This site poses a mixed chemical problem. The target, a tail assembly chaperone from an unclassified Caudoviricetes phage, presents a largely helical surface where greasy side chains lie beside charged ones and exposed backbone. A binder has to cover the first without leaving the others short of polar partners. Everything below, structures and binding effects alike, is computed rather than measured, however plausible it looks.

Target sequence: MIINGKEITAKPIDFNATIELNDLGGDIYSFGTKPLAALRAYLAYCEGVSAEEAGQEIEAHIIGGGGLSDLSTAFMKACDDSAFFKAMITKAKTAEKKQAKNA

Starting 93-residue minibinder: PSLPEEVDELVEKEEKEAEEGDKDLKLFLIFLKILVASMRKVAPKISDPKEIRRALKKLAKKWVDDFFDIMDLDEESAKKVKKVAKKVEKILN

Predicted starting complex, target first:
Amino acid sequence: MIINGKEITAKPIDFNATIELNDLGGDIYSFGTKPLAALRAYLAYCEGVSAEEAGQEIEAHIIGGGGLSDLSTAFMKACDDSAFFKAMITKAKTAEKKQAKNA
Amino acid sequence: PSLPEEVDELVEKEEKEAEEGDKDLKLFLIFLKILVASMRKVAPKISDPKEIRRALKKLAKKWVDDFFDIMDLDEESAKKVKKVAKKVEKILN
């Protein structure tokens, strides 16, 4: 993907990535309510820079006429391809079924 | 069924019906998978059972609106995504 004229390789999301994203101010589970925070964190994670630096790049990108569709696409595809995220989805579904059975 | 399960079942159905060229629709379905995961994470934190469905409906409506705010969909893709989004809204209401 290209952000602010720089080509950036989307990184996979594993367990360590989710911890780094959270430390960068991004939470996968709040993507829909805080999408800018999640996207800033993912960009910072992909580049190995601070959340503040990534935020400045996003601002410059938007001022230059860019959009967030490519960054959003990269993030969502990384979640969908993540074996860790798939396992967490399965674990949450199983826990919900156990609660329904006990009710 | 629970609200997360209703949305999850819709996503599974729509994934089977989605065509290879429907990339924006497929992205929306991924977005809904993340929403379902979010709803399943939030629901146990709500102590009042009567409030769980209301809170999850509010969360999910915000998610759908935000998807359209951050994605630059062409007119044809937007129609396909809106069709599925309306099915989600029926579940939420």

Substitutions are always in the binder, and each variant is built on and compared with the best design so far.

## Variant 1: positions 8 and 72

There is reason to expect that aspartate 8 to glutamate, with aspartate 72 to glycine, weakens binding. Glu8 keeps the salt bridge to target Lys93, but Gly72 loses a backbone hydrogen bond to target Ser69. Glycine may loosen that loop, though neither substitution is tested alone. Both are dropped.

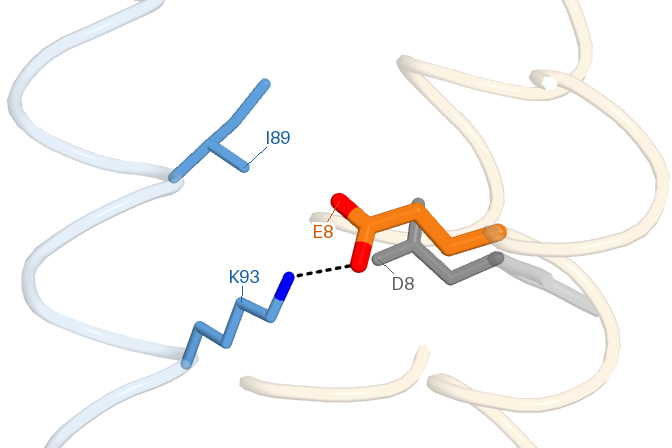
Aspartate 8 to glutamate near target Ile89 and Lys93, with the old side chain gray, the new one orange and target residues blue. Here and below, any dashes link polar atoms that lie close in one sampled model; the text goes by what most predictions agree on, which may be fewer bonds.

## Variant 2: positions 4 and 82

Here the model has proline 4 to phenylalanine and lysine 82 to glutamate, and binding appears stronger. Pro4 only grazes target Glu96, whereas the larger ring packs against it. Position 82 has no steady target contact either way, so any contribution would be indirect. Both carry forward.

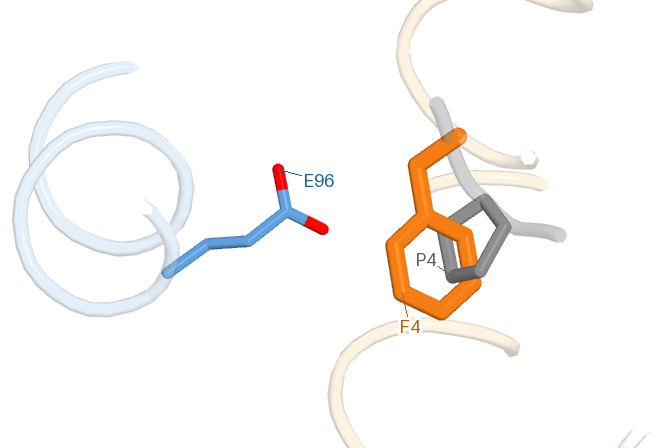
Proline 4 to phenylalanine beside target Glu96.

## Variant 3: positions 27 and 70

Following leucine 27 to arginine and isoleucine 70 to aspartate, predicted binding falls sharply, and no reliable pose emerges. Leu27 had rested on target Thr73, Met76 and Lys77, and Ile70 on target Phe31 and Pro35. Burying charges against such largely nonpolar surfaces is probably costly. Neither stays.

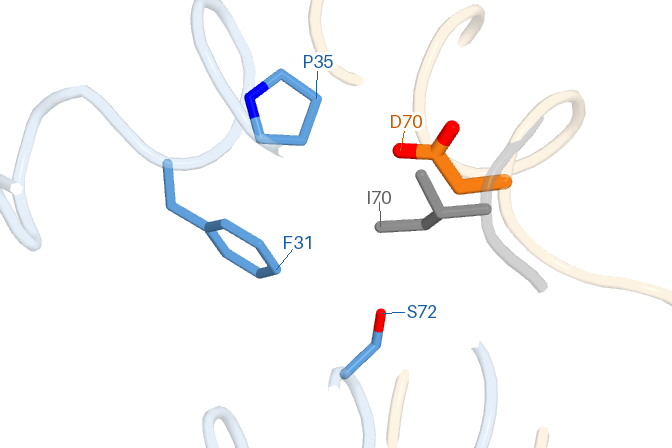
Isoleucine 70 to aspartate, overlaid on the earlier pose, with target Phe31, Pro35 and Ser72.

## Variant 4: positions 40 and 62

Arginine 40 to tyrosine, with lysine 62 to asparagine, is expected to make binding much weaker. Tyr40 finds packing on target Tyr29, Met88, Lys91 and Ala92, but gives up arginine's salt bridge to target Glu96. Asn62 loses lysine's contact with target Thr33. The new packing apparently cannot compensate, and both are discarded.

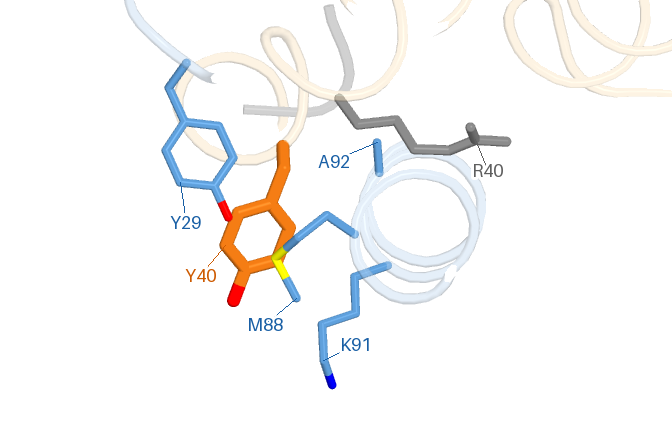
Arginine 40 to tyrosine, with the old binder overlaid on the new pose, near target Tyr29, Met88, Lys91 and Ala92.

## Variant 5: positions 38 and 70

Modeled next are serine 38 to asparagine and isoleucine 70 to valine, which appear to impair binding greatly. Asn38 still touches target Tyr29 but lacks serine's hydrogen bond to its backbone. Valine, one carbon shorter than isoleucine, merely brushes target Phe31 and Pro35. Either loss could matter, and neither substitution is kept.

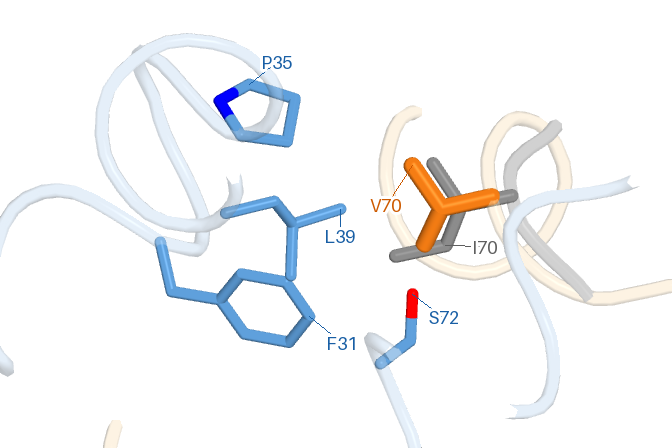
Isoleucine 70 to valine among target Phe31, Pro35, Leu39 and Ser72.

## Variant 6: positions 62 and 69

After lysine 62 to glutamate and aspartate 69 to phenylalanine, predicted binding improves. Glu62 makes less contact with target Thr33 than lysine does, but Phe69 packs on target Leu36, where aspartate had no steady partner. Added hydrophobic contact is a plausible explanation, although the credit belongs to the pair. Both carry forward.

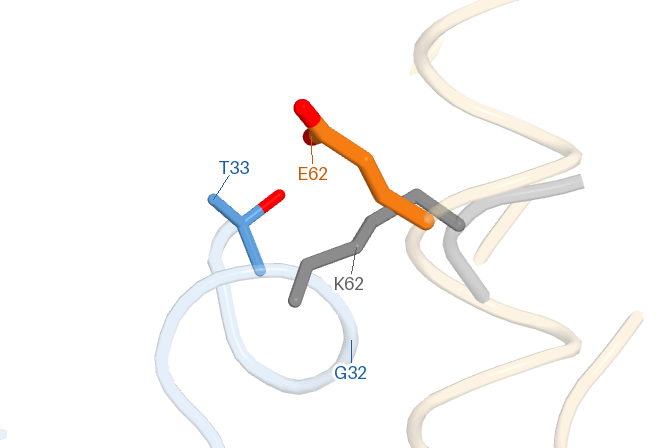
Lysine 62 to glutamate near target Gly32 and Thr33.

## Variant 7: position 2

We can expect serine 2 to alanine to weaken binding considerably. Removing the hydroxyl removes a hydrogen bond to target Glu96, and Ala2 has no steady contact. This lone substitution suggests that the hydroxyl helps hold the binder's N-terminus against the target. Serine stays.

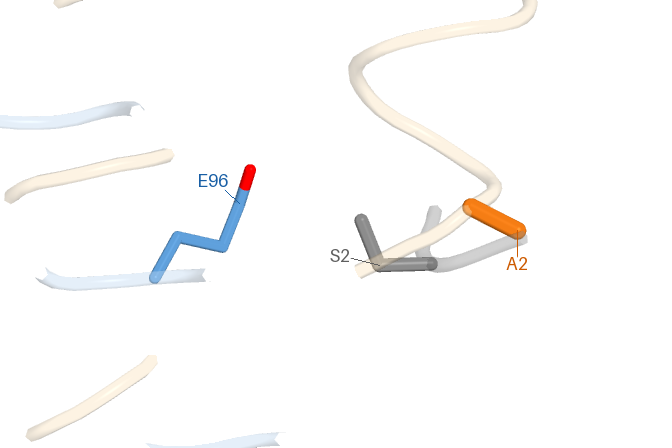
Serine 2 to alanine beside target Glu96.

## Variant 8: positions 5 and 63

The model now takes glutamate 5 to arginine and tryptophan 63 to asparagine, and binding looks far weaker. Arg5 removes a like-charge pairing with target Glu96 but hardly touches it. Trp63 had covered target Tyr29 through Gly32, while Asn63 reaches only Gly32, hydrogen bonding to its backbone. Losing the broad ring is the likelier culprit. Both are dropped.

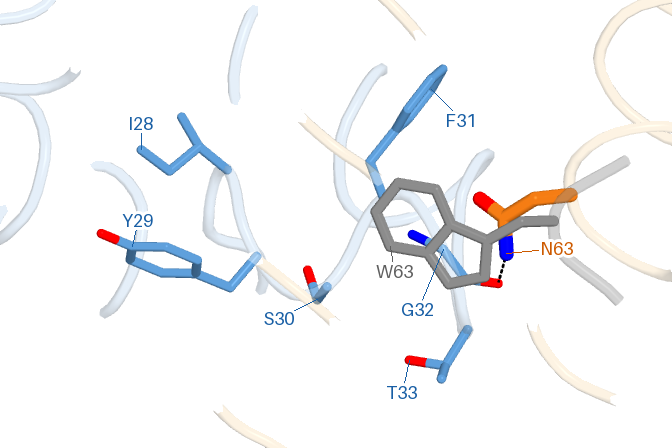
Tryptophan 63 to asparagine against target Ile28 through Thr33.

## Variant 9: positions 30 and 62

Following isoleucine 30 to valine and glutamate 62 to glutamine, computed binding is reduced. Val30 retains isoleucine's partners, target Met76 and Asp80, and Gln62 packs on target Thr33, which glutamate only skims. The contacts do not explain the decline. Neither is kept.

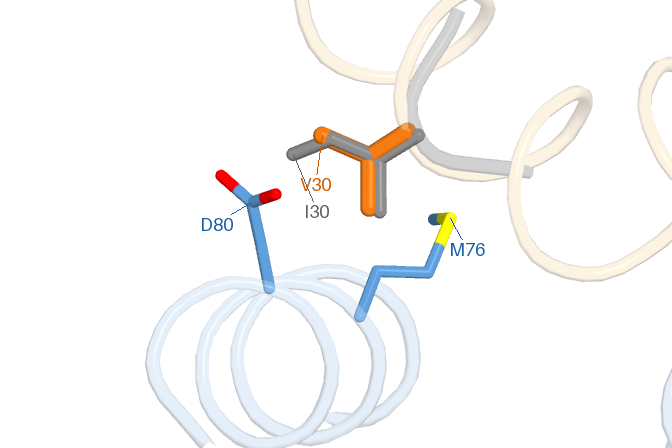
Isoleucine 30 to valine beside target Met76 and Asp80.

## Variant 10: positions 33 and 41

Lysine 33 to arginine, with lysine 41 to arginine, is expected to leave binding about the same. Position 33 still forms a salt bridge with target Asp80, and position 41 still lies on target Tyr29. Either long, positive side chain seems adequate. The lysines remain.

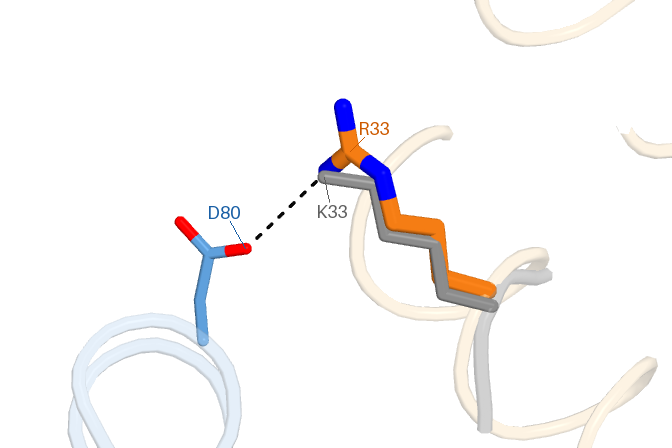
Lysine 33 to arginine beside target Asp80.

## Variant 11: positions 34 and 69

What is modeled here is isoleucine 34 to valine with phenylalanine 69 to tryptophan, and binding appears much impaired. Ile34 reaches target Ile28, Cys79 and Phe85, but valine keeps only Phe85. Trp69 still packs on target Leu36. An underfilled pocket is a reasonable inference, though the bulkier ring may contribute. Both are discarded.

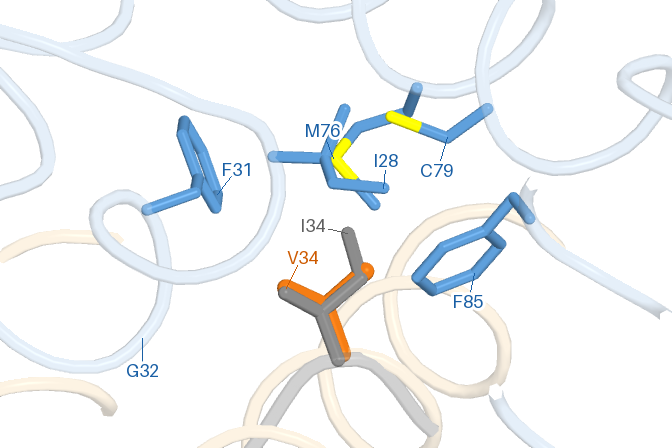
Isoleucine 34 to valine among target Ile28, Phe31, Gly32, Met76, Cys79 and Phe85.

## Variant 12: positions 5 and 72

After glutamate 5 to serine and aspartate 72 to glutamate, predicted binding is essentially unaltered. Ser5 removes the like charge near target Glu96 but scarcely contacts it, and position 72 stays at the fringe of target Ser69. Binder Phe69 also loses its packing on target Leu36, so small effects may cancel. Neither is adopted here.

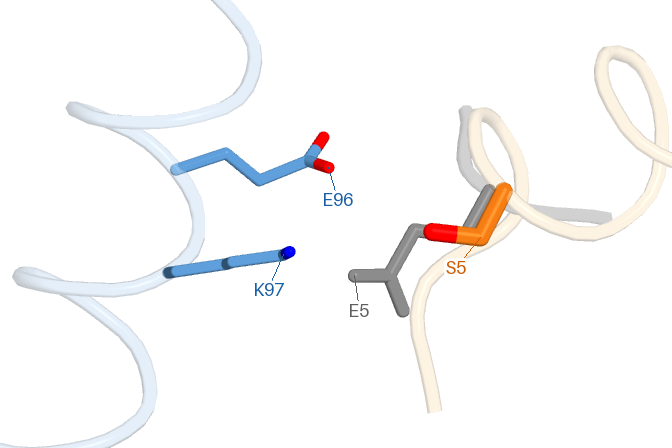
Glutamate 5 to serine near target Glu96 and Lys97.

## Variant 13: positions 27 and 62

There is reason to expect much weaker binding from leucine 27 to phenylalanine with glutamate 62 to tryptophan. No dependable pose is found, so the new contacts are unknown. The rings may be too bulky for leucine's seat on target Thr73, Met76 and Lys77, or for the edge by target Thr33. Both are dropped.

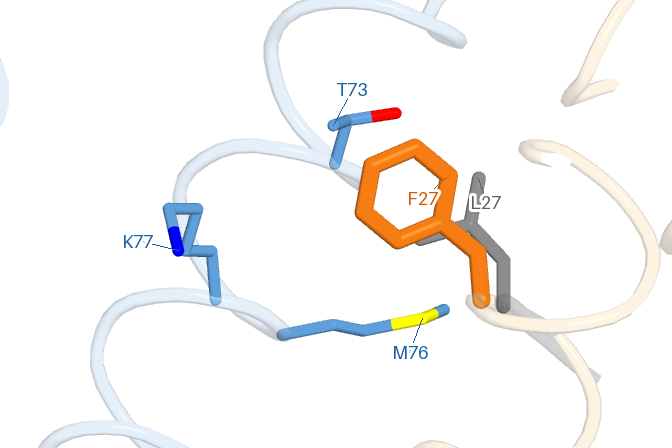
Leucine 27 to phenylalanine with target Thr73, Met76 and Lys77.

## Variant 14: position 62

Modeled alone, glutamate 62 to aspartate appears to impair binding. Both acids only skim target Gly32 and Thr33, but binder Phe69 loses its contact with target Leu36. Since the charge is unchanged, reach or aspartate's poorer helix propensity may be responsible. Glutamate stays.

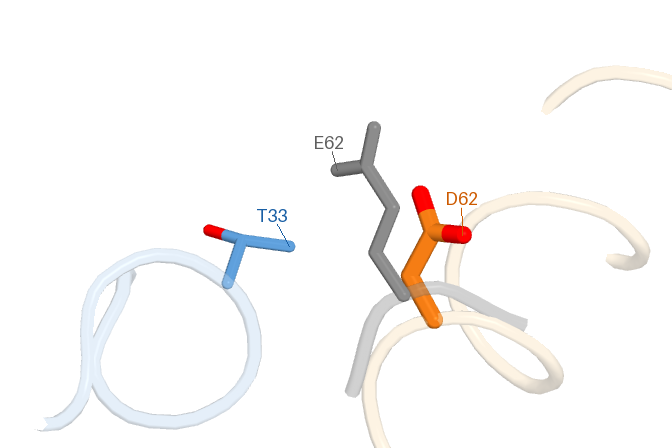
Glutamate 62 to aspartate beside target Thr33.

## Variant 15: position 66

Following aspartate 66 to asparagine, predicted binding is enhanced. Aspartate simply packs on target Gly32 and Pro35. Asparagine keeps the Pro35 contact and hydrogen bonds to the Gly32 backbone, while binder Glu62 gains a hydrogen bond to target Thr33. An amide can donate to a backbone carbonyl as a carboxylate cannot, which probably explains the gain. Asn66 carries forward.

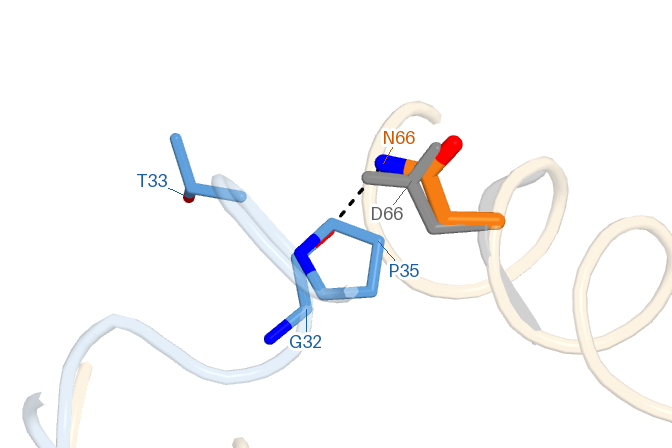
Aspartate 66 to asparagine near target Gly32, Thr33 and Pro35.

## Variant 16: positions 4 and 5

Phenylalanine 4 to proline, with glutamate 5 to serine, is expected to strengthen binding. Restoring proline gives up the ring's packing on target Glu96. However, Ser5 hydrogen bonds to Glu96, where Glu5 only brushed target Lys97, and binder Ser2 regains its own bond to Glu96, which had lapsed. Ser5 brought no net gain in variant 12, so context seems to matter. Both are kept.

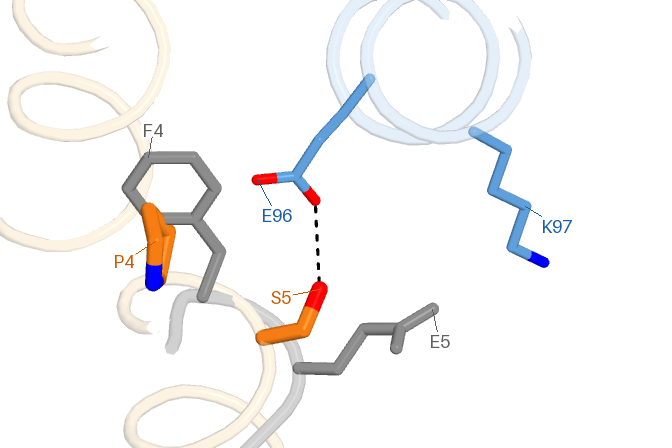
Glutamate 5 to serine and phenylalanine 4 to proline near target Glu96 and Lys97.

## What this target wants

Variant 16 is the best overall, with a confidently modeled interface and much stronger predicted binding than the start. It retains Ser5, Glu62, Asn66, Phe69 and Glu82.

Final sequence: PSLPSEVDELVEKEEKEAEEGDKDLKLFLIFLKILVASMRKVAPKISDPKEIRRALKKLAKEWVDNFFFIMDLDEESAKKVEKVAKKVEKILN

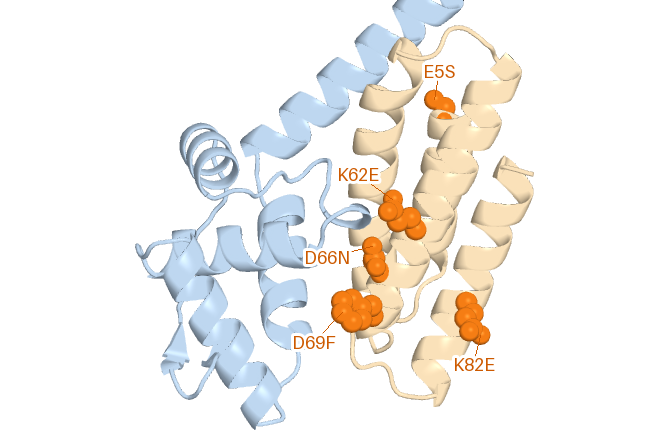
The final complex, with the target pale blue, the binder pale orange and side chains that differ from the start as orange spheres.

The predictions favor a closely fitted hydrophobic center. Binder Leu27, Ile30, Phe31 and Phe67 gather around target Met76, Ile34 fills the pocket by target Phe85, and Ile70 sits on target Phe31 and Pro35. Binder Trp63 covers the target's Tyr29 to Gly32 stretch, and Phe69 extends the packing to target Leu36.

Around that center, they favor matched polar partners. Binder Ser2, Ser5 and Arg40 engage target Glu96, Asp8 pairs with target Lys93, and a positive residue at 33 meets target Asp80. Binder Ser38 and Asn66 bond to target backbone, while Glu62 reaches target Thr33.

They disfavor removing the Ser2 hydroxyl or shortening Glu62. With less certainty, since these changes came in pairs, they also argue against charges at 27 or 70, extra bulk at 27 or 62, trimming the interface isoleucines to valine, and replacing Ser38, Arg40 or Trp63.